The target is a VOC domain-containing protein with this sequence: MVKPIPDGYAELTAYLSVADTDEAIAFYSRAFGAKELSRYTAPDGTVPHAQIQIGNTIVMLSDESPATGLPGPKVLGGTPVTLYLFVEDVDATFARATQAGAEEKRPVQVHFFGDRTGQVIDPFGHRWTIASRVEEVSPAEFRRRADAYLRGKS

The starting design is a 70-residue minibinder: MVTVDIERLSENTLMVTVDLNGKELTGYRDKNGSSLILKYSPDNPKDFDDDDDDYIFAEGMIQYLLTRDR

Backbone model:
Amino acid sequence: MVKPIPDGYAELTAYLSVADTDEAIAFYSRAFGAKELSRYTAPDGTVPHAQIQIGNTIVMLSDESPATGLPGPKVLGGTPVTLYLFVEDVDATFARATQAGAEEKRPVQVHFFGDRTGQVIDPFGHRWTIASRVEEVSPAEFRRRADAYLRGKS
Amino acid sequence: MVTVDIERLSENTLMVTVDLNGKELTGYRDKNGSSLILKYSPDNPKDFDDDDDDYIFAEGMIQYLLTRDR
Repeated sequence: MVKPIPDGYAELTAYLSVADTDEAIAFYSRAFGAKELSRYTAPDGTVPHAQIQIGNTIVMLSDESPATGLPGPKVLGGTPVTLYLFVEDVDATFARATQAGAEEKRPVQVHFFGDRTGQVIDPFGHRWTIASRVEEVSPAEFRRRADAYLRGKS
Repeated sequence: MVTVDIERLSENTLMVTVDLNGKELTGYRDKNGSSLILKYSPDNPKDFDDDDDDYIFAEGMIQYLLTRDR
């Protein structure tokens, strides 16, 4: 019996175009503890498909293919997408990401909604917000904080 | 002004859209997966600032709602 949603997959799965999938697998392993699930290397040495596991989610990777319409963020000059990754220790993961080659976009800091987050651009141009929950903010307190921000804008 | 729209796409997947003063963000979360945030400005999709306080605020609203949904 075939499962329509394969074991281990969420309904929404990121599929990232990167300049070099071999280098990307290595980077995501160092930065995020990614584990390789599969990698297809074509005869010409390119990698048109790979899958890695980061935490409880699968991320798919592909070498860029501008001729087929699969450019990555560096080719496009940016990306409107942010991947938001919850981790056990945002400070440790952020440090590993920058040490592995990611560029810091926002330093790690605590935000009003209870998450401690930092943001990086990885060597392939993809944007990641790395986060750890450090405060449980009740609905009533969240509303108070959000209302205070909005009143300060008027 | 601020507007918030919450839509359940399936039993497992939630979508939240926040528009704050024309700065629109949409977040998606599958209950077993990572969140994705899309940044969009109707007037000029390429003119947004990741460090803009309104975008940071809207991102926070999205993540709070996505992780506190029920």

At the site, the binder's fourth strand pairs with the target's backbone from Pro80 to Tyr84, while neighboring strands cover target Glu11 and Leu12. The binder's helix lies across a mixed surface that includes the target's Tyr84, Arg106, Phe142 and Tyr149. All structures and binding outcomes here come from computation, not measurement. Each candidate modifies the working design, meaning the best one so far.

## Candidate 1: Two acidic positions

What happens with D50E in a loop and E59K in the helix?

Prediction: Binding is far weaker, and the starting design stays. Originally, binder Asp50 and Glu59 form salt bridges with target Arg127 and Arg106, respectively. The candidate cannot be placed reliably, so its contacts are unknown. Lysine may repel Arg106, but the two substitutions cannot be separated.

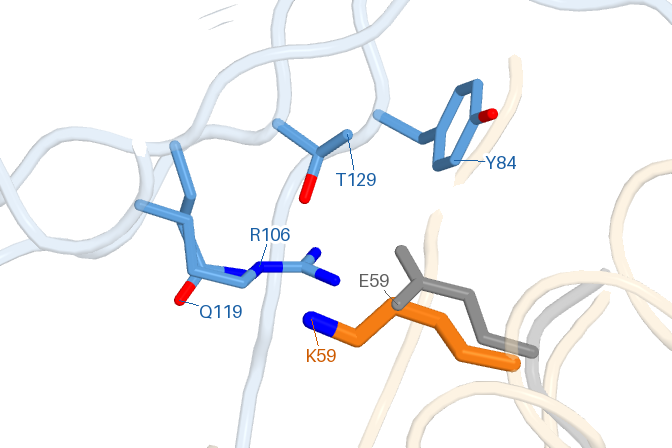
E59K overlaid on the earlier pose, with the old side chain gray, the new one orange, and target Tyr84, Arg106 and Thr129 blue. Each close-up shows one of several predicted models, with close polar atoms joined by dashes; the text goes by what most predictions agree on, which may be fewer bonds.

## Candidate 2: A smaller helix residue

What does trimming the helix with Q63A do?

Prediction: It is helpful, and Ala63 enters the working design. Alanine rests against target Tyr84, as glutamine did. The strand pairing also rearranges: binder Leu36 gains a backbone hydrogen bond to Tyr84, while binder Ile37 loses one to target Thr82. A smaller side chain may let helix and strand settle more comfortably.

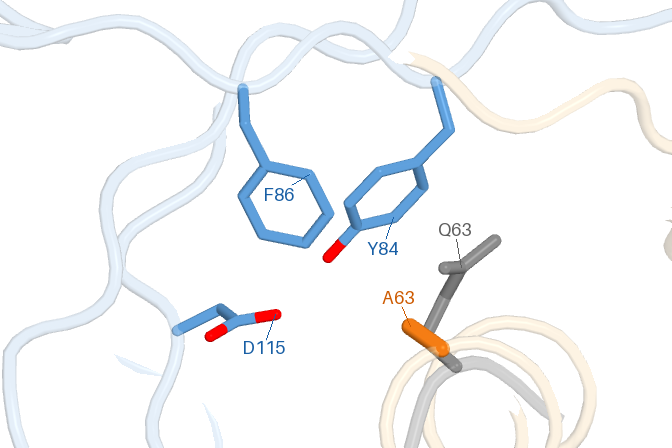
Q63A beside target Tyr84, Phe86 and Asp115.

## Candidate 3: Exchanging rings

How does Y40H in the fourth strand fare?

Prediction: Binding weakens, so Tyr40 stays. Histidine keeps the backbone hydrogen bond to target Pro80 but loses tyrosine's packing against it. The smaller, more polar ring may suit this spot less well.

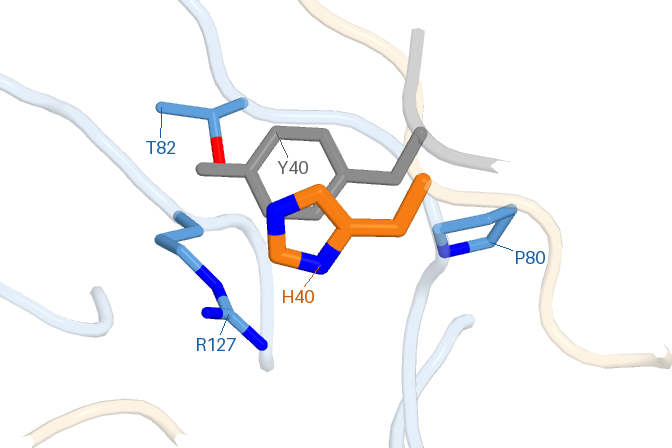
Y40H near target Pro80, Thr82 and Arg127.

## Candidate 4: Added bulk

Do S35N in the fourth strand and M61W in the helix matter?

Prediction: Binding is about the same, and neither is kept. Binder Asn35 adds target Thr57 to serine's contact with target Leu85. Binder Trp61 reaches target Ala146 as well as Phe142. Meanwhile, binder Ser34 loses a hydrogen bond to target Asn56, possibly offsetting the extra packing.

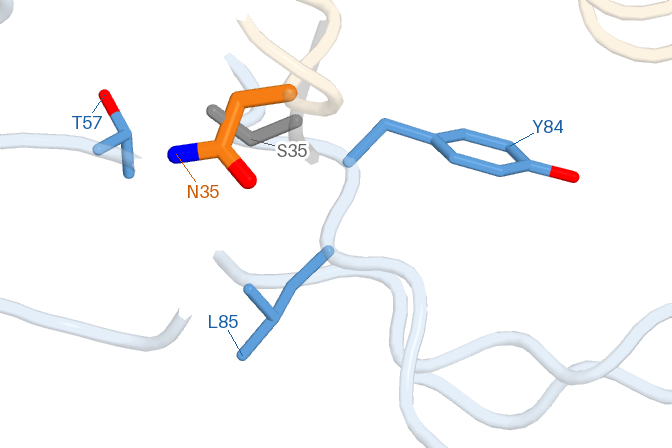
S35N with target Thr57, Tyr84 and Leu85.

## Candidate 5: Across the sheet

What follows from V2I, N12S and Y28N?

Prediction: The set is harmful and is dropped. The three positions still touch target Leu150, Glu11 and Leu12, respectively, so their contacts do not explain the decline. One possibility is that small, polar asparagine covers Leu12 less well than tyrosine does.

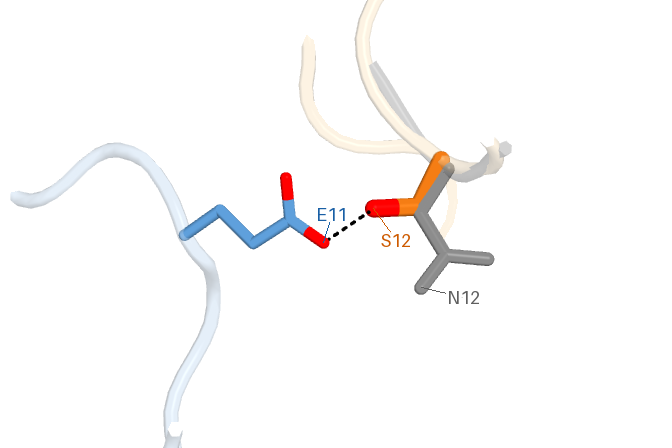
N12S next to target Glu11.

## Candidate 6: Replacing hydroxyls

What if two strand positions turn nonpolar through T13V and S35L?

Prediction: Binding is stronger, and both join the working design. Binder Val13 packs against target Glu11, where threonine made a hydrogen bond. Binder Leu35 extends serine's contact with target Leu85 to Thr57 and Leu83. Burying leucine in this largely hydrophobic patch is a plausible reason, though Val13 may contribute.

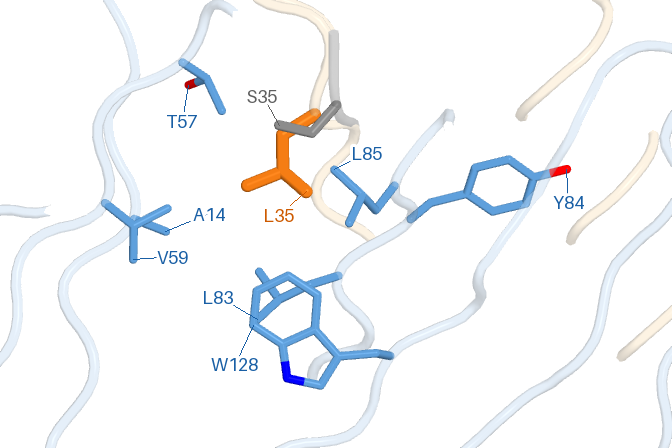
S35L among target residues including Thr57, Leu83 and Leu85.

## Candidate 7: Along the helix

How does the helix respond to E59S, A63F and Y64F?

Prediction: Weaker binding leaves the working design unchanged. Serine gives up binder Glu59's salt bridge to target Arg106, hydrogen bond to Thr129 and packing against Tyr84. Binder Phe64 lacks the hydroxyl that bonded to the backbone of target Val137 and Ser138. The two phenylalanines newly reach target Phe113 and Pro139, apparently without making up the difference.

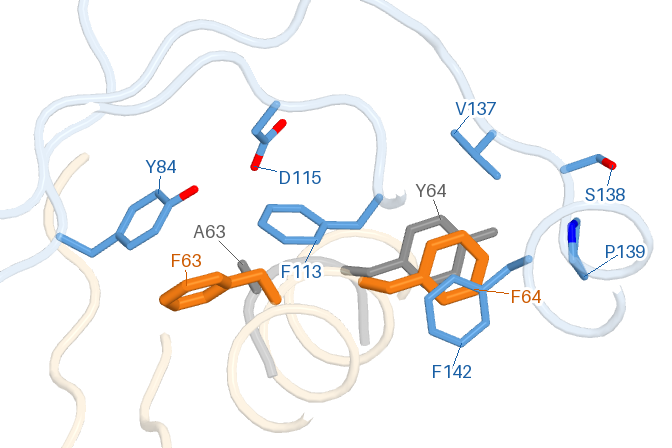
Y64F and A63F near target Tyr84, Phe113, Val137 and Phe142.

## Candidate 8: Charges around the fourth strand

What is the effect of S34K, L35E and D43E?

Prediction: They weaken binding and are set aside. Binder Lys34 gains a backbone hydrogen bond with target Phe86, and binder Glu43 grazes target Pro80, where aspartate had no steady partner. Binder Glu35 loses leucine's contact with target Leu83. Putting a charge in that hydrophobic patch is a likely cost.

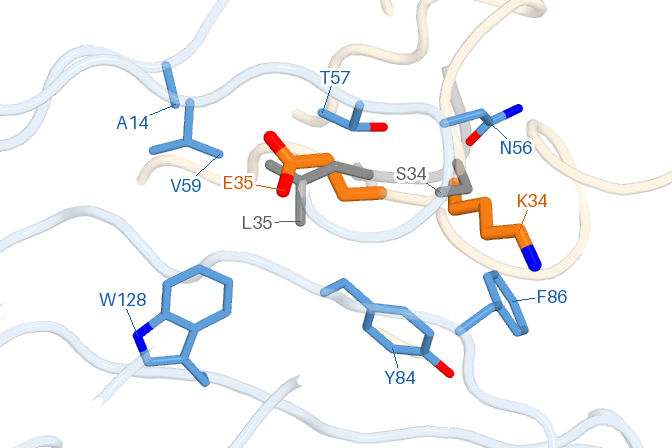
L35E and S34K with target Asn56, Thr57 and Phe86.

## Candidate 9: Moving tyrosines

Where do Y28E, L38Y and E59Y lead?

Prediction: Binding is weaker, and none is retained. Binder Glu28 only skims target Leu12, which tyrosine covered. Binder Tyr38 loses the backbone hydrogen bond to target Thr82, and binder Tyr59 still bonds to target Thr129 but forfeits the Arg106 salt bridge. The whole binder shifts and its Leu35 leaves the hydrophobic patch, making the cause hard to isolate.

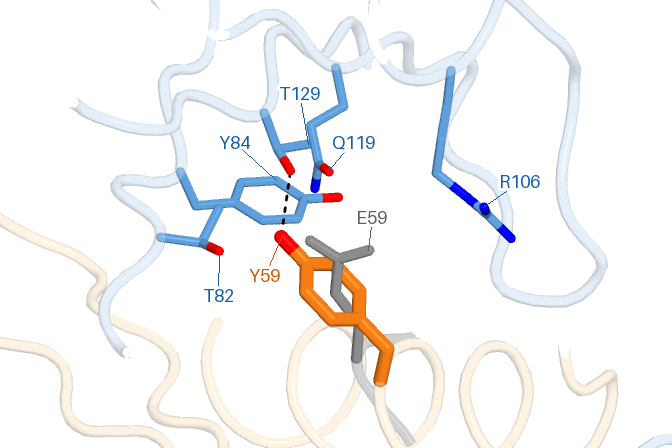
E59Y beside target Tyr84, Arg106 and Thr129.

## Candidate 10: Tryptophan and methionine

What comes of pairing Y40W with E59M?

Prediction: The pair is harmless, though not adopted. Binder Trp40 keeps the backbone bond to target Pro80 without the packing, as histidine did, so that lost packing alone is unlikely to explain Y40H. Binder Met59 loses glutamate's polar contacts but lies against target Tyr84 and Phe113. Flexible hydrophobic packing may stand in for the salt bridge.

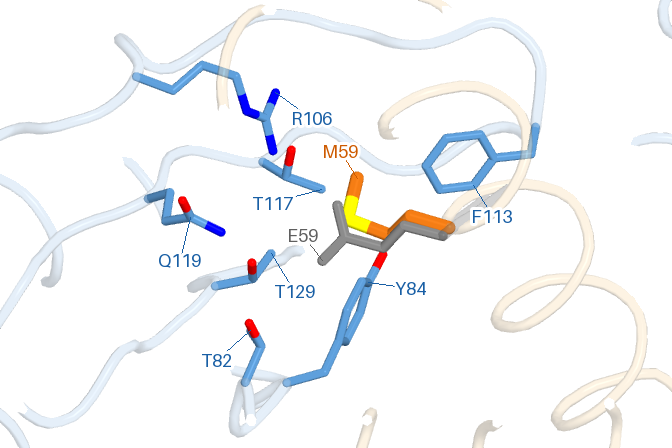
E59M with target Tyr84, Arg106, Phe113 and Thr129.

## Candidate 11: Strand and helix together

How do L38K and Y64W affect binding?

Prediction: They are harmful, and the working design stands. Binder Lys38 loses the backbone pairing with target Thr82, and binder Leu35 again leaves its patch. Binder Trp64 keeps a hydrogen bond to target Val137 but loses the one to Ser138. Either the disturbed strand or the larger ring could be responsible.

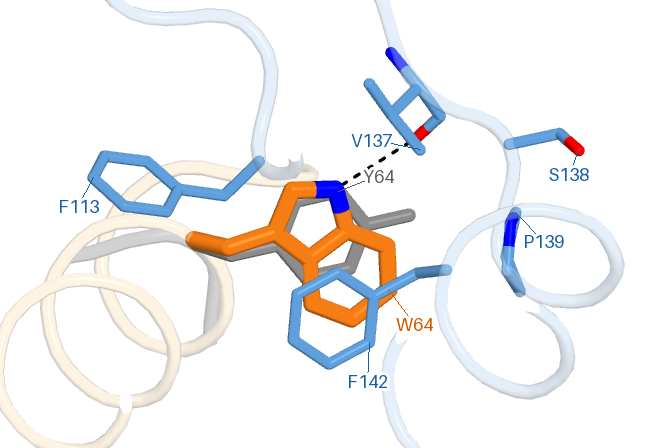
Y64W near target Val137, Ser138, Pro139 and Phe142.

## Candidate 12: Two leucines and an alanine

What happens under L35R, L38V and A63Q?

Prediction: Binding comes out weaker, so all three are discarded. The binder shifts, with its Arg35 meeting target Tyr84 and Phe86 instead of the hydrophobic patch, and its Val38 losing the backbone bond to target Thr82. Binder Gln63 touches target Phe113 as well as Tyr84, but reverses a substitution already predicted to help.

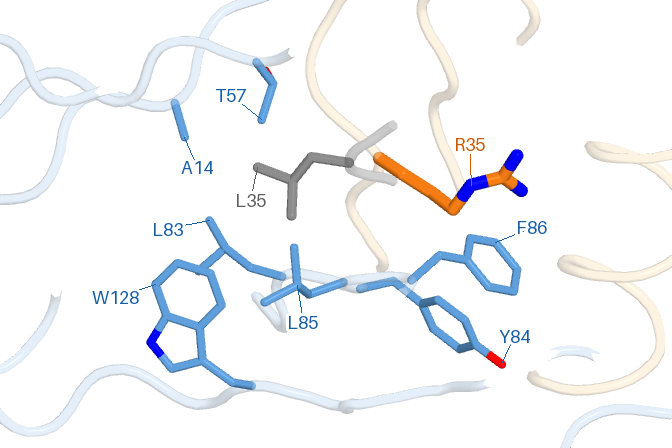
L35R among target Thr57, Leu83, Tyr84, Leu85 and Phe86.

## Candidate 13: A longer acid, a leaner helix

What do D30E, F57M and M61A change?

Prediction: Binding holds roughly level, and none is carried forward. Binder Glu30 preserves aspartate's backbone-directed hydrogen bonds to target Glu11 and Leu12. Binder Met57 keeps phenylalanine's partners except target Leu150, while binder Ala61 hardly reaches target Phe142. These helix positions seem tolerant, although new hydrogen bonds elsewhere may mask a loss.

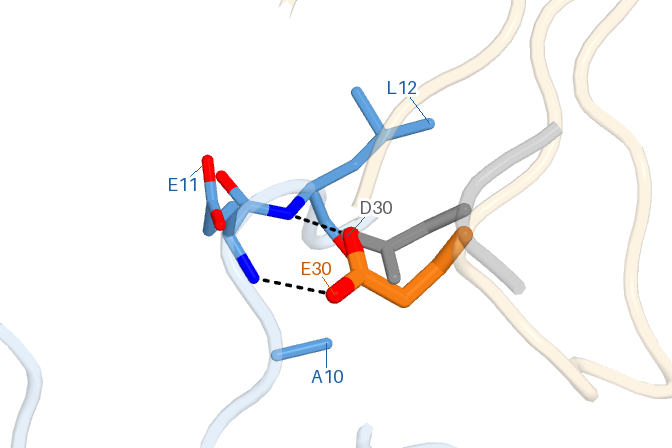
D30E beside target Ala10, Glu11 and Leu12.

## Candidate 14: One helical turn apart

How does E59K fare alongside A63L?

Prediction: This pair is harmful and is left behind. Binder Lys59 holds none of glutamate's contacts, consistent with a positive charge being unwelcome beside target Arg106. Binder Leu63 adds target Phe113 to alanine's contact with Tyr84, but its own effect is unresolved.

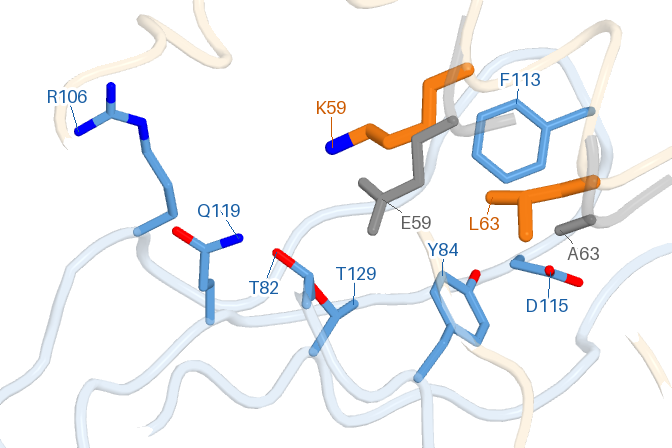
E59K and A63L with target Tyr84, Arg106 and Phe113.

## Candidate 15: Scattered charges

What results from L20D, Y28K and D54E?

Prediction: Binding is far weaker, so the working design stays. Binder Glu54 loses aspartate's hydrogen bonds to target Tyr149 and salt bridge to Lys153. Binder Asp20 loses leucine's faint contact with target Leu150, while binder Lys28 still meets target Leu12. The new strand charges might also disturb the binder's fold, so D54E cannot take all the blame.

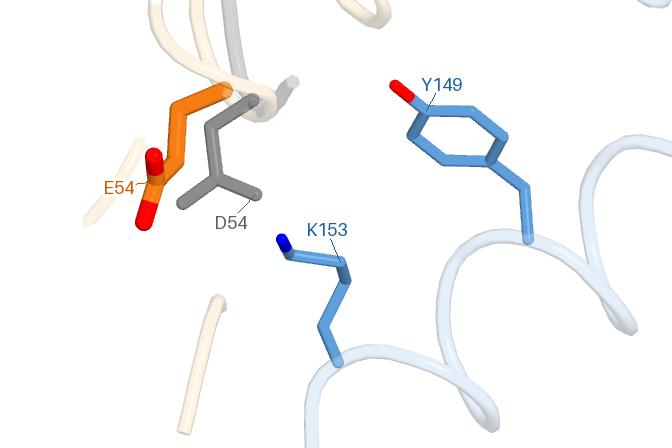
D54E near target Tyr149 and Lys153.

## Candidate 16: Removing a charge

What does D30M do alone in the third strand?

Prediction: It is harmless, but Asp30 remains. Methionine trades hydrogen bonds to the backbone of target Glu11 and Leu12 for packing along Ala10 through Leu12. This position appears to accept either kind of contact.

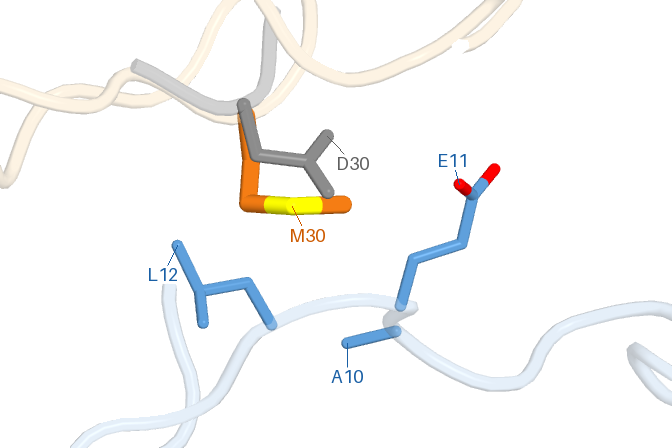
D30M with target Ala10, Glu11 and Leu12.

## Candidate 17: Three close relatives

How do the conservative substitutions V13I, D30E and F48Y combine?

Prediction: They strengthen binding, and all enter the working design. Binder Ile13 and Glu30 largely repeat their predecessors' contacts around target Glu11. In a binder loop, Tyr48 hydrogen-bonds to the backbone of target Thr79, whereas phenylalanine had no lasting contact. That added hydroxyl is an appealing explanation, but it is not tested alone.

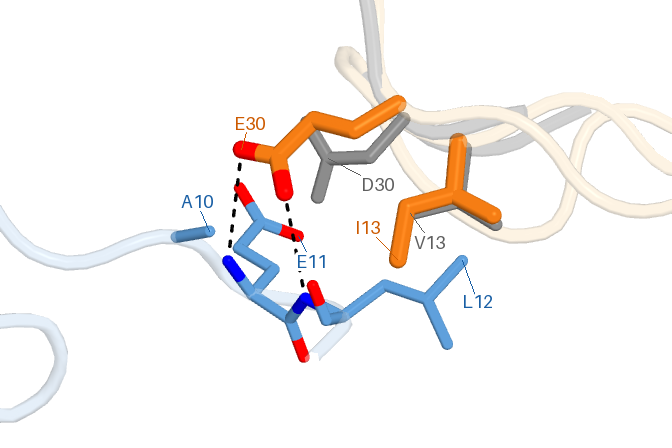
D30E and V13I beside target Ala10, Glu11 and Leu12.

## Candidate 18: A loop and the helix start

What is the outcome of G33S, S34N and D53E?

Prediction: The set is helpful and is carried forward. Binder Ser33 brushes target Thr57 as well as Asn56, and binder Asn34 adds packing against Asn56 while retaining hydrogen bonding there. Binder Glu53 gains a salt bridge to target Lys153, perhaps through its longer reach, though binder Asp54 loses its backbone bond to target Tyr149. Either region could supply the gain.

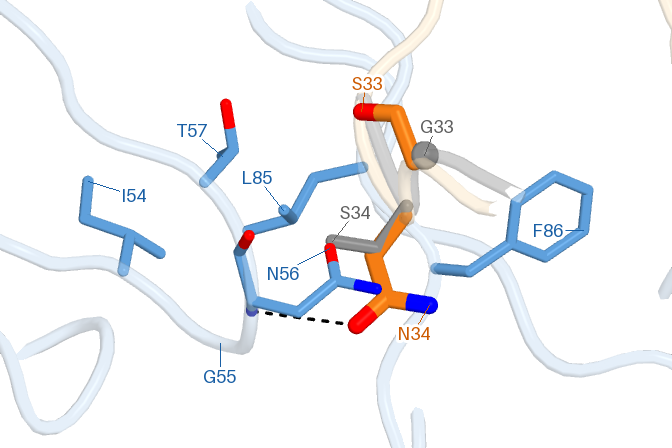
S34N and G33S near target Asn56, Thr57 and Phe86.

## The final design

Candidate 18 is the best overall, with a confidently modelled interface and far stronger predicted binding than the start. It carries T13I, D30E, G33S, S34N, S35L, F48Y, D53E and Q63A.

Its sequence is: MVTVDIERLSENILMVTVDLNGKELTGYREKNSNLLILKYSPDNPKDYDDDDEDYIFAEGMIAYLLTRDR

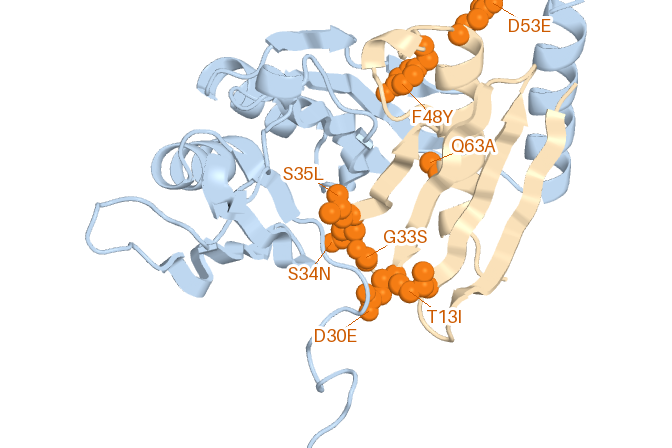
The final complex, with the target pale blue, the binder pale orange and side chains that differ from the start as orange spheres.

## What this target wants

The predictions favor a binder that pairs its backbone with target Phe86, Tyr84, Thr82 and Pro80, using binder positions 34, 36, 38 and 40. Along that stretch, they favor leucine at 35 against target Leu83 and Leu85, leucine at 38, and a large aromatic ring at 40.

On the binder's helix, small Ala63 against target Tyr84 is the only gain isolated to one substitution. Binder position 59 suits glutamate and appears to tolerate methionine. The favored design also uses acids at 53 and 54 to meet target Lys153, and tyrosines at 48 and 64 to bond with the target's backbone. Binder positions 30, 57 and 61 look more permissive.

The predictions disfavor histidine at binder position 40. With less certainty, because these substitutions came in groups, they also argue against charges at 35, lysine at 59, bulk at 63, and replacing the binder's Tyr28, Leu38, Asp54 or Tyr64.